Client: The target is a voltage-gated potassium channel from Bacillaceae: MNYTNQDHIIIIGWNKKSESAINELLKSNQKVEVVLIDTLERSPVDVSNERVHYIQGSPTEKETLYKANINKAKSVIVFSDDTIPDSSLRDAKTLNVAIVV

The starting antibody Fv is: VH: DVQLQESGPSLVKPSQTLSLTCSVTGDSITIGFWSWIRKFPGNRLEYMGFVFFKGFTLYNPSLKSRISITRDTSKNQYYLDLNSVTTEDTATYYCANLGDAYWGQGTLVTVSA VL: DIVLTQSPATLSVTPGNSVSLSCRASQSISTLLHWYQQKSHESPRLLIKYASKLMSGIPSRFSGSGSGTDFTLSINSVETEDFGMYFCQQFRRLLFTFGGGTKLEIK

Here is the predicted structure of the unmutated complex.
């Protein structure tokens, strides 16, 4: 399933940290759309929320990144472990790419 | 067809900076995890780090602040700088895009007085 | 960090016999594991992606299995061109990591 809008936030990796970051992004910006990328067969996020989208695939494959419309994204946040992200991730307007270790 | 080619010196003196270039043809480096990997004598592989979308990087903690990976999208090249080398940095260095399974041919860099 | 432990470190085999190589992950990586072959003076060659999917051009005597933490590369009827190093690599978490390798050598 392809995401076709722009100025969205791409979240790479599902874990406790990215779950919290998604919730904080949605809370702090009422217009932001979030696209989650993970390999899980079923979306771990509630896609009935029109601001939340899920792309199944590996982020190392360009096709997955293109399905998330990465060239039109406002920011990309990569999560590599279960650490809670700092407050700088709450303002979607200030991020282009971040990696949370 | 996508090709990656490493270039740079084959001999570097201890305490100097090792600098390598990866030239990429057949694909753009703008998107993807464009990586440096090295193989030590004894065949151990180490993932050194990558440069990603918008120039963002992540490095192996074992290399601490010695490593820098940068890119020039207008030349379709990305670069490795490894500072303060010792003889333990002697290895074959590869540039690679592991998601799409593209590897350069590798270049042996020897660190010797 | 996800540690990949390959065993055995060296595997001696007579051509024509079959072998299995093990890769164990320190935590679940689902099927996000690749197998590479590297012969002397060559770049690594991708054999199996996503634990079990044979790459085009790789002989069918190679196969991969497993998910979660335990993975196996199998070679039925080893041929002389199969000798060399074999590495597993995980793609579940950054940074990607490699196993220590298994050297397949003639008995």
């Amino acid at each position: 399933m392809n995401y076709t809008n722009q100025d969205h936030i791409i979240i790479i990796g599902w874990n406790k940290k990215s779950e919290s970051a998604i919730n904080e992004l949605l809370k702090s910006n009422q217009k932001v759309e979030v696209v989650l990328i993970d390999t899980l067969e079923r979306s771990p996020v509630d896609v009935s929320n029109e601001r939340v989208h899920y792309i199944q695939g590996s982020p190392t494959e360009k096709e997955t990144l293109y399905k998330a419309n990465i060239n039109k994204a406002k920011s990309v946040i990569v999560f590599s472990d279960d650490t809670i992200p700092d407050s700088s991730l709450r303002d979607a307007k200030t991020l282009n790419v971040a990696i949370v270790v | 067809d996508v090709q990656l080619q490493e270039s740079g010196p084959s001999l570097v003196k201890p305490s100097q900076t090792l600098s390598l270039t990866c030239s990429v043809t057949g694909d753009s480096i703008t998107i993807g995890f464009w990586s440096w990997i090295r193989k030590f004598p004894g065949n151990r592989l180490e993932y050194m780090g990558f440069v990603f979308f918008k120039g963002f990087t992540l490095y192996n903690p074992s290399l601490k602040s010695r490593i820098s990976i940068t890119r020039d999208t207008s030349k379709n090249q990305y670069y490795l700088d490894l500072n303060s080398v010792t003889t333990e940095d002697t290895a074959t260095y590869y540039c690679a895009n592991l998601g799409d399974a593209y590897w350069g041919q590798g270049t042996l860099v020897t660190v010797s007085a | 960090d996800i540690v990949l432990t390959q065993s055995p470190a060296t595997l001696s085999v007579t051509p024509g016999n079959s072998v299995s190589l093990s890769c164990r992950a320190s935590q679940s990586i689902s099927t996000l594991l690749h197998w590479y072959q590297q012969k002397s003076h060559e770049s690594p060659r991708l054999l199996i992606k996503y634990a079990s999917k044979l790459m085009s051009g790789i002989p069918s005597r190679f196969s991969g299995s497993g998910s979660g933490t335990d993975f196996t590369l199998s070679i039925n009827s080893v041929e002389t061109e199969d000798f060399g190093m074999y590495f597993c690599q995980q793609f579940r978490r950054l940074l990607f990591t490699f196993g220590g390798g298994t050297k397949l050598e003639i008995k």

Consultant: None of these antibodies has been made or assayed, so every structure and binding effect is a prediction.

Client: Numbering each chain sequentially, what does heavy-chain D100->K do?

Consultant: This CDR-H3 aspartate grazes target E61 and K62. With lysine, predicted affinity is about the same, despite a new salt bridge to target E63. Aspartate stays.

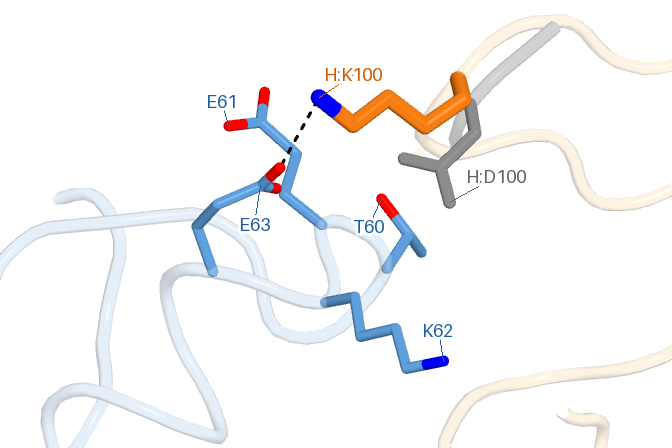
Heavy-chain D100->K, with the old side chain gray, the new one orange and target T60, E61, K62 and E63 blue. The close-ups each come from a single predicted structure, whose polar contacts are dashed; the text follows the consensus of the predictions, so the two can differ.

Client: And light-chain Y50->F?

Consultant: The CDR-L2 tyrosine rests against target E61 and hydrogen-bonds to it. Predicted affinity holds steady. Phenylalanine keeps the packing without the bond, suggesting that the hydroxyl adds little. The mutation is not kept.

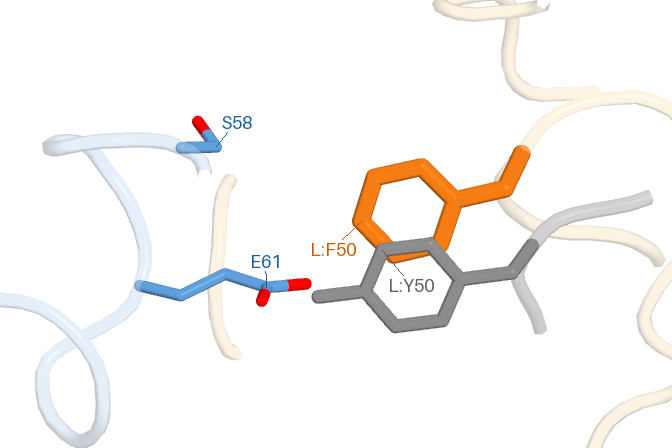
Light-chain Y50->F beside target S58 and E61.

Client: What about heavy-chain K54->N?

Consultant: This CDR-H2 lysine has no consistent target partner. Predicted affinity hardly moves, so lysine remains. Asparagine meets target V100 and V101, hydrogen-bonding to the latter's backbone, while heavy-chain I31 loses target I70. The changes may cancel.

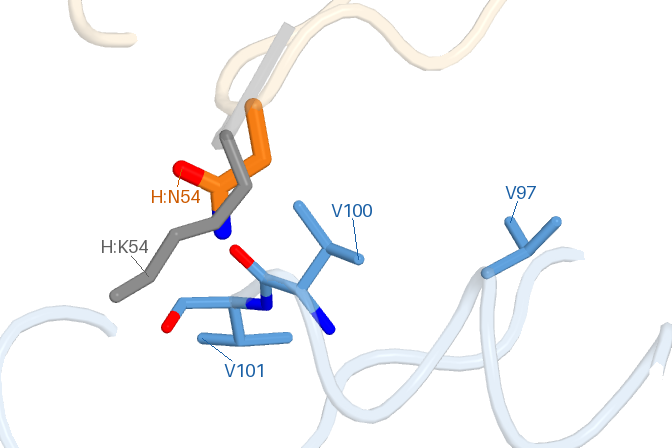
Heavy-chain K54->N near target V97, V100 and V101.

Client: How does light-chain R93->T fare?

Consultant: The CDR-L3 arginine lies against target D81. Predicted affinity rises, and this becomes the working design. Threonine finds no lasting contact here, and light-chain R92 loses its salt bridge to target D38, so the contacts do not explain the gain.

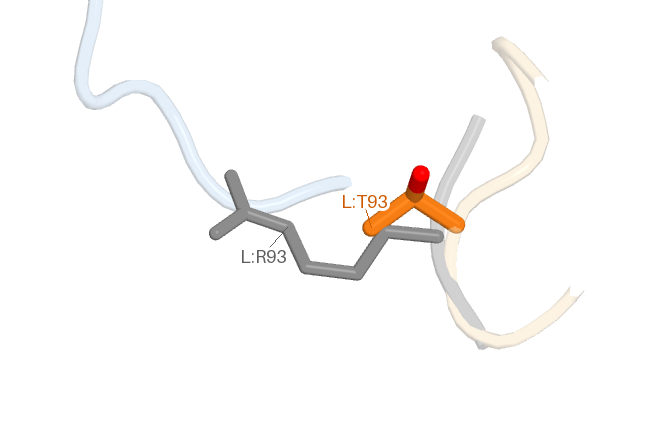
Light-chain R93->T, with the old binder overlaid on the new pose and no target residue near enough to draw.

Client: What happens with heavy-chain G99->K?

Consultant: This CDR-H3 glycine brushes target T60 and E61. Predicted affinity falls sharply, and the complex cannot be placed reliably. There may be no room for a long side chain, so glycine stays.

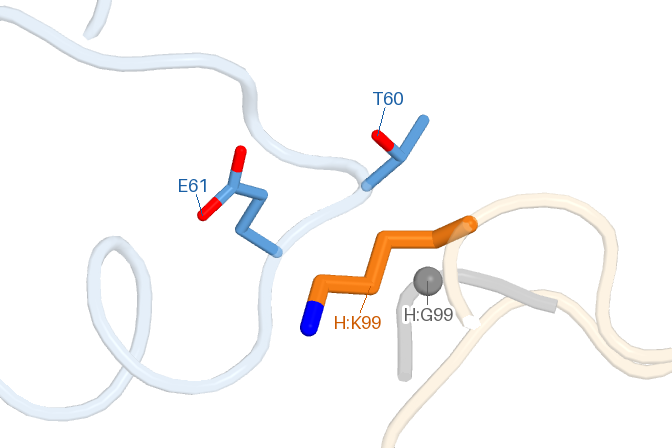
Heavy-chain G99->K beside target T60 and E61.

Client: And light-chain F91->W?

Consultant: The CDR-L3 phenylalanine leans on target S58. Predicted affinity falls, and the mutation is dropped. Tryptophan contacts target T60 instead; light-chain K49 gains a salt bridge to target E61, while light-chain Y50 stops packing there. The larger ring may fit this polar loop poorly.

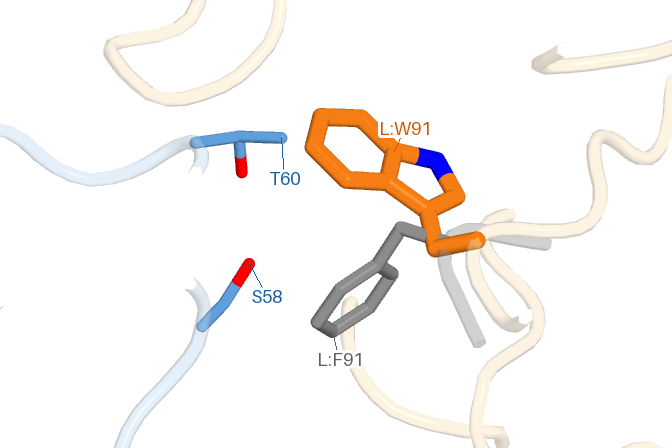
Light-chain F91->W near target S58 and T60.

Client: What does heavy-chain K54->I do?

Consultant: The lysine still lacks a regular partner. With isoleucine, predicted affinity falls, so lysine stays. The pose shifts, and isoleucine only skims target L95. Since asparagine is tolerated, this position may prefer a polar residue.

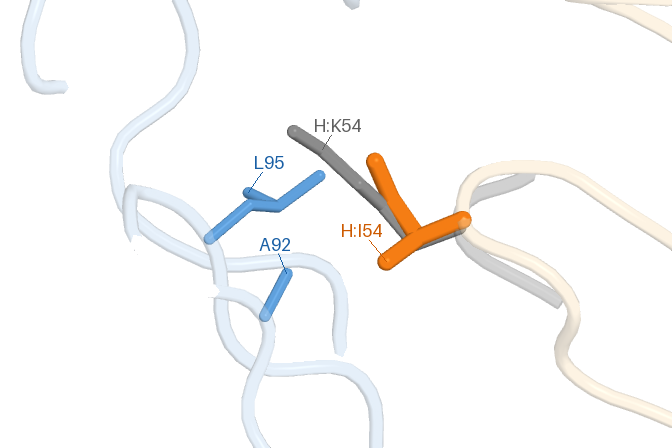
Heavy-chain K54->I near target A92 and L95, with the old binder overlaid on the new pose.

Client: How about light-chain F91->E?

Consultant: This replaces the ring lying against target S58. Predicted affinity rises, and the mutation joins light-chain R93->T in the working design. Glutamate hydrogen-bonds to target S58. Light-chain K49 and Y50 change contacts just as they do with tryptophan, so that alone cannot explain the gain. Shedding aromatic bulk or adding the hydrogen bond may help.

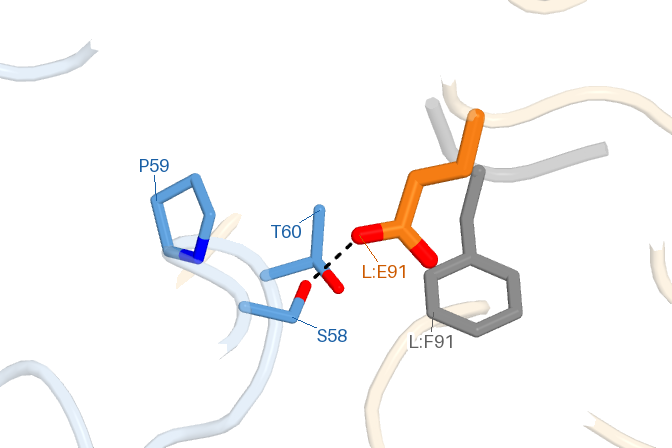
Light-chain F91->E beside target S58, P59 and T60.

Client: What comes of heavy-chain G32->E?

Consultant: This CDR-H1 glycine lightly touches target L65. Predicted affinity stays level, and glycine remains. Glutamate forms a salt bridge and packs with target K62, and light-chain E91 gains a hydrogen bond to target T60. However, heavy-chain D100 loses its bond to the target K62 backbone, perhaps offsetting those additions.

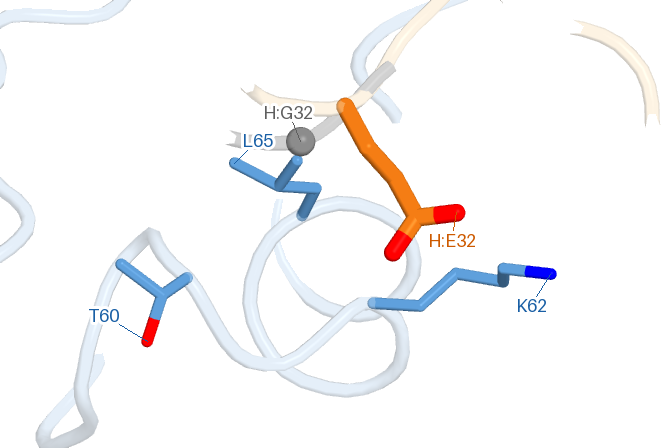
Heavy-chain G32->E near target T60, K62 and L65.

Client: And the trial of heavy-chain G99->Y?

Consultant: The glycine sits just within reach of target T60 and E61. Predicted affinity falls steeply, with no trustworthy pose, and the mutation is discarded. An uncharged ring fares like lysine, which points to size or backbone flexibility more than charge.

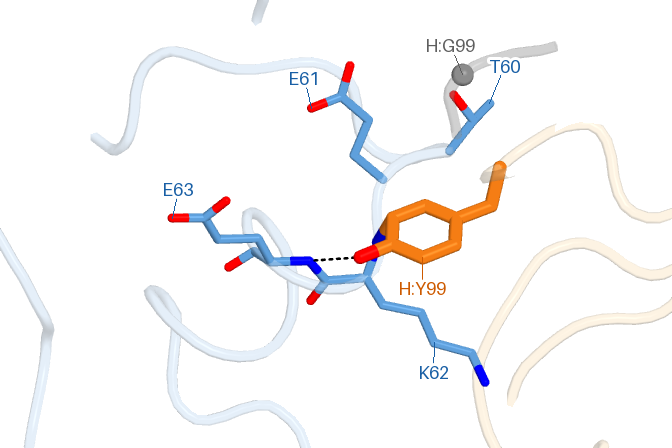
Heavy-chain G99->Y beside target T60, E61, K62 and E63.

Client: What about heavy-chain F52->Q?

Consultant: In the working design, this CDR-H2 ring nestles against target I70 and V97. Predicted affinity falls a long way, so phenylalanine stays. Glutamine holds no stable contact and the pose moves, separating heavy-chain F56 from target I99 and light-chain T93 from target D82, its partner in the working design. A polar amide probably cannot replace the ring on this hydrophobic patch.

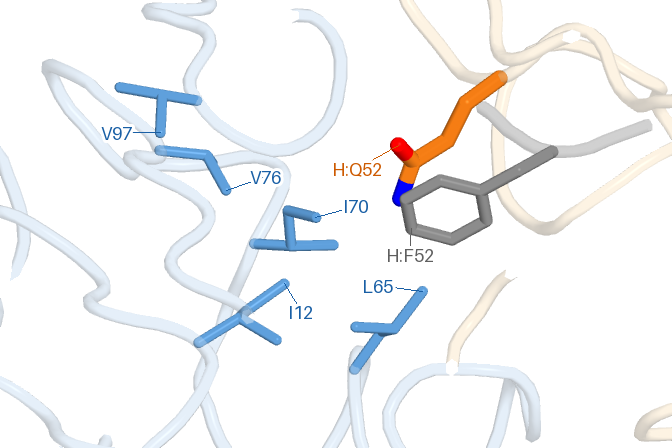
Heavy-chain F52->Q among target I12, L65, I70, V76 and V97.

Client: How does heavy-chain G99->R fare?

Consultant: Again, glycine makes only glancing contact with target T60 and E61. Predicted affinity falls heavily, and arginine is rejected. No dependable pose emerges, so crowding plausibly outweighs any attraction to the target's nearby glutamates.

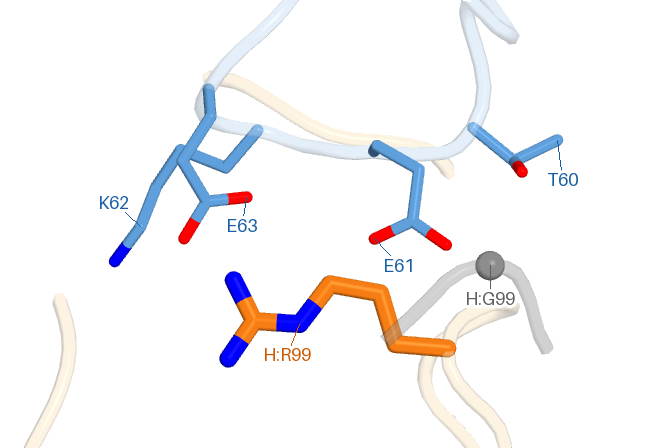
Heavy-chain G99->R beside target T60, E61, K62 and E63.

Client: And light-chain L94->V?

Consultant: This CDR-L3 leucine grazes target V78 and S80. Predicted affinity falls, so leucine stays. Valine grazes the same residues, leaving the contacts no guide. Its shorter reach or its branching near the backbone may be responsible.

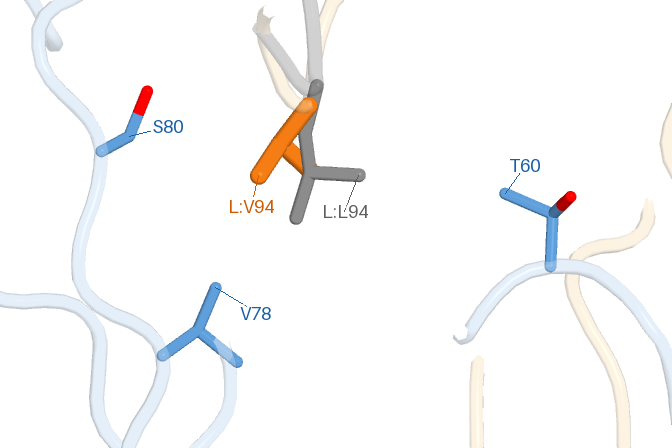
Light-chain L94->V near target T60, V78 and S80.

Client: What does light-chain E91->A do?

Consultant: The glutamate hydrogen-bonds to target S58. Predicted affinity is essentially unchanged, and glutamate is retained. Alanine has no steady partner, though heavy-chain F56 gains packing with target V78 and heavy-chain D100 with target K62. The earlier gain therefore probably owes more to removing the ring than to the hydrogen bond.

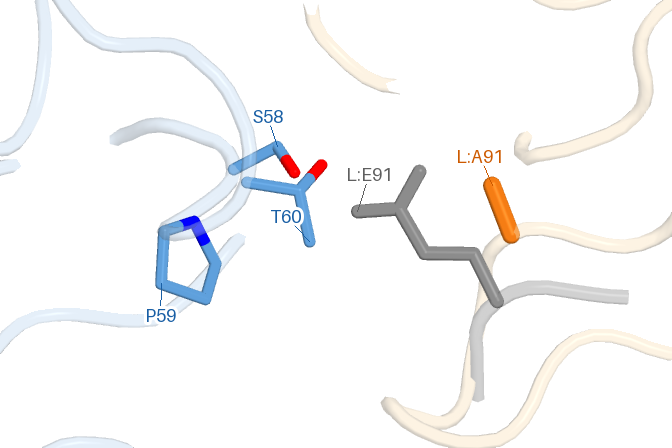
Light-chain E91->A beside target S58, P59 and T60.

Client: What about light-chain L94->F?

Consultant: The leucine only just reaches target V78 and S80. Predicted affinity remains similar, so the working design stands. Phenylalanine presses against target I12, P59 and V78; a ring apparently fits without adding much.

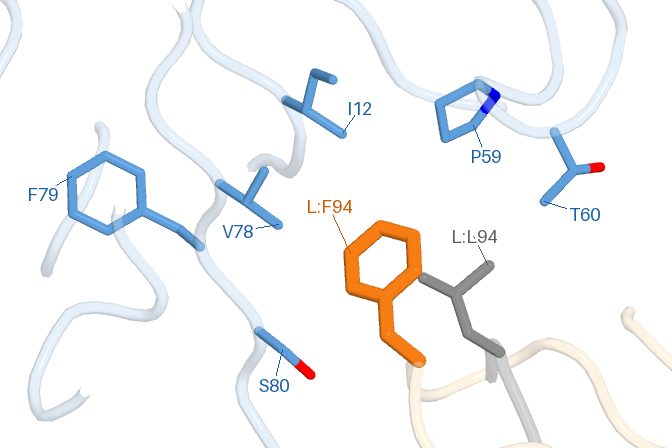
Light-chain L94->F among target I12, P59, V78 and S80.

Client: And light-chain L94->Y?

Consultant: Starting from the same faint contacts with target V78 and S80, predicted affinity again changes little, and leucine stays. Tyrosine packs against target I12, P59, V78 and S80, but the pose shifts. Heavy-chain F56 loses target I99 and light-chain T93 loses target D82, possibly balancing the added packing.

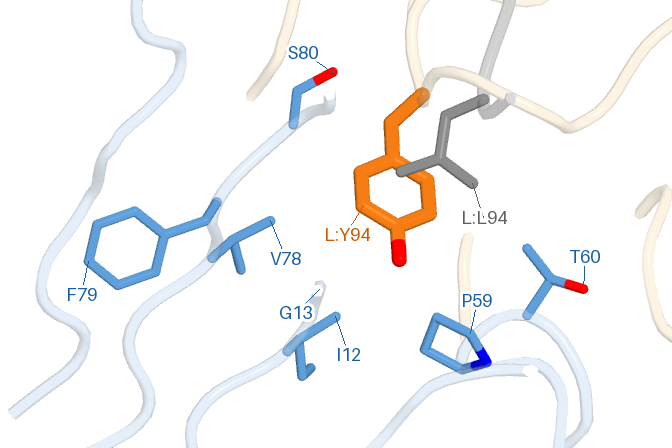
Light-chain L94->Y among target I12, P59, V78 and S80.

Client: Which design is best overall?

Consultant: The one carrying light-chain F91->E/R93->T. Its predicted affinity is far above the start's, and its interface is modelled with moderate confidence. The sequence is: VH: DVQLQESGPSLVKPSQTLSLTCSVTGDSITIGFWSWIRKFPGNRLEYMGFVFFKGFTLYNPSLKSRISITRDTSKNQYYLDLNSVTTEDTATYYCANLGDAYWGQGTLVTVSA VL: DIVLTQSPATLSVTPGNSVSLSCRASQSISTLLHWYQQKSHESPRLLIKYASKLMSGIPSRFSGSGSGTDFTLSINSVETEDFGMYFCQQERTLLFTFGGGTKLEIK

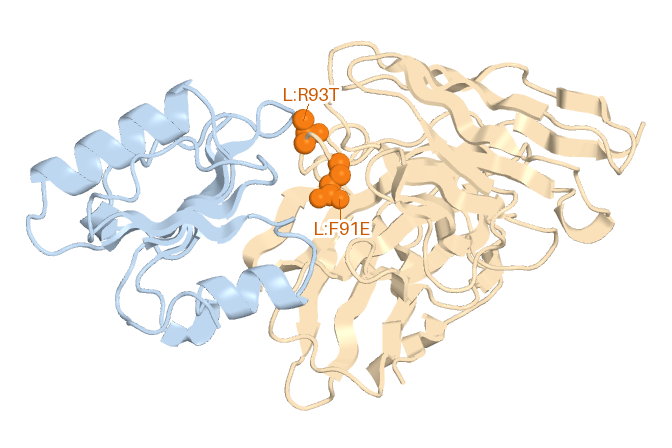
The final complex, with the target pale blue, the binder pale orange and the side chains of light-chain F91->E/R93->T as orange spheres.

Client: What does this target want from a binder?

Consultant: The predictions favor a hydrophobic center, with heavy-chain I31, F52, F53 and F56 covering target L65, Y66, I70, V76 and V97 through I99. Of those binder residues, only F52 is probed directly, and its ring appears important. Heavy-chain F33 and light-chain F96 add aromatic packing at target T60. Complementary charges complete the modelled site: heavy-chain D27 pairs with target K62, light-chain K49 with target E61, and light-chain R92 with target D81.

They also favor glycine at heavy-chain 99 and a polar residue at heavy-chain 54. At light-chain positions, they favor glutamate or alanine at 91, threonine over arginine at 93, and leucine or an aromatic ring at 94. They argue against large side chains at heavy-chain 99, glutamine at heavy-chain 52, isoleucine at heavy-chain 54, bulky rings at light-chain 91 and valine at light-chain 94. Extra contacts alone often leave predicted affinity where it is.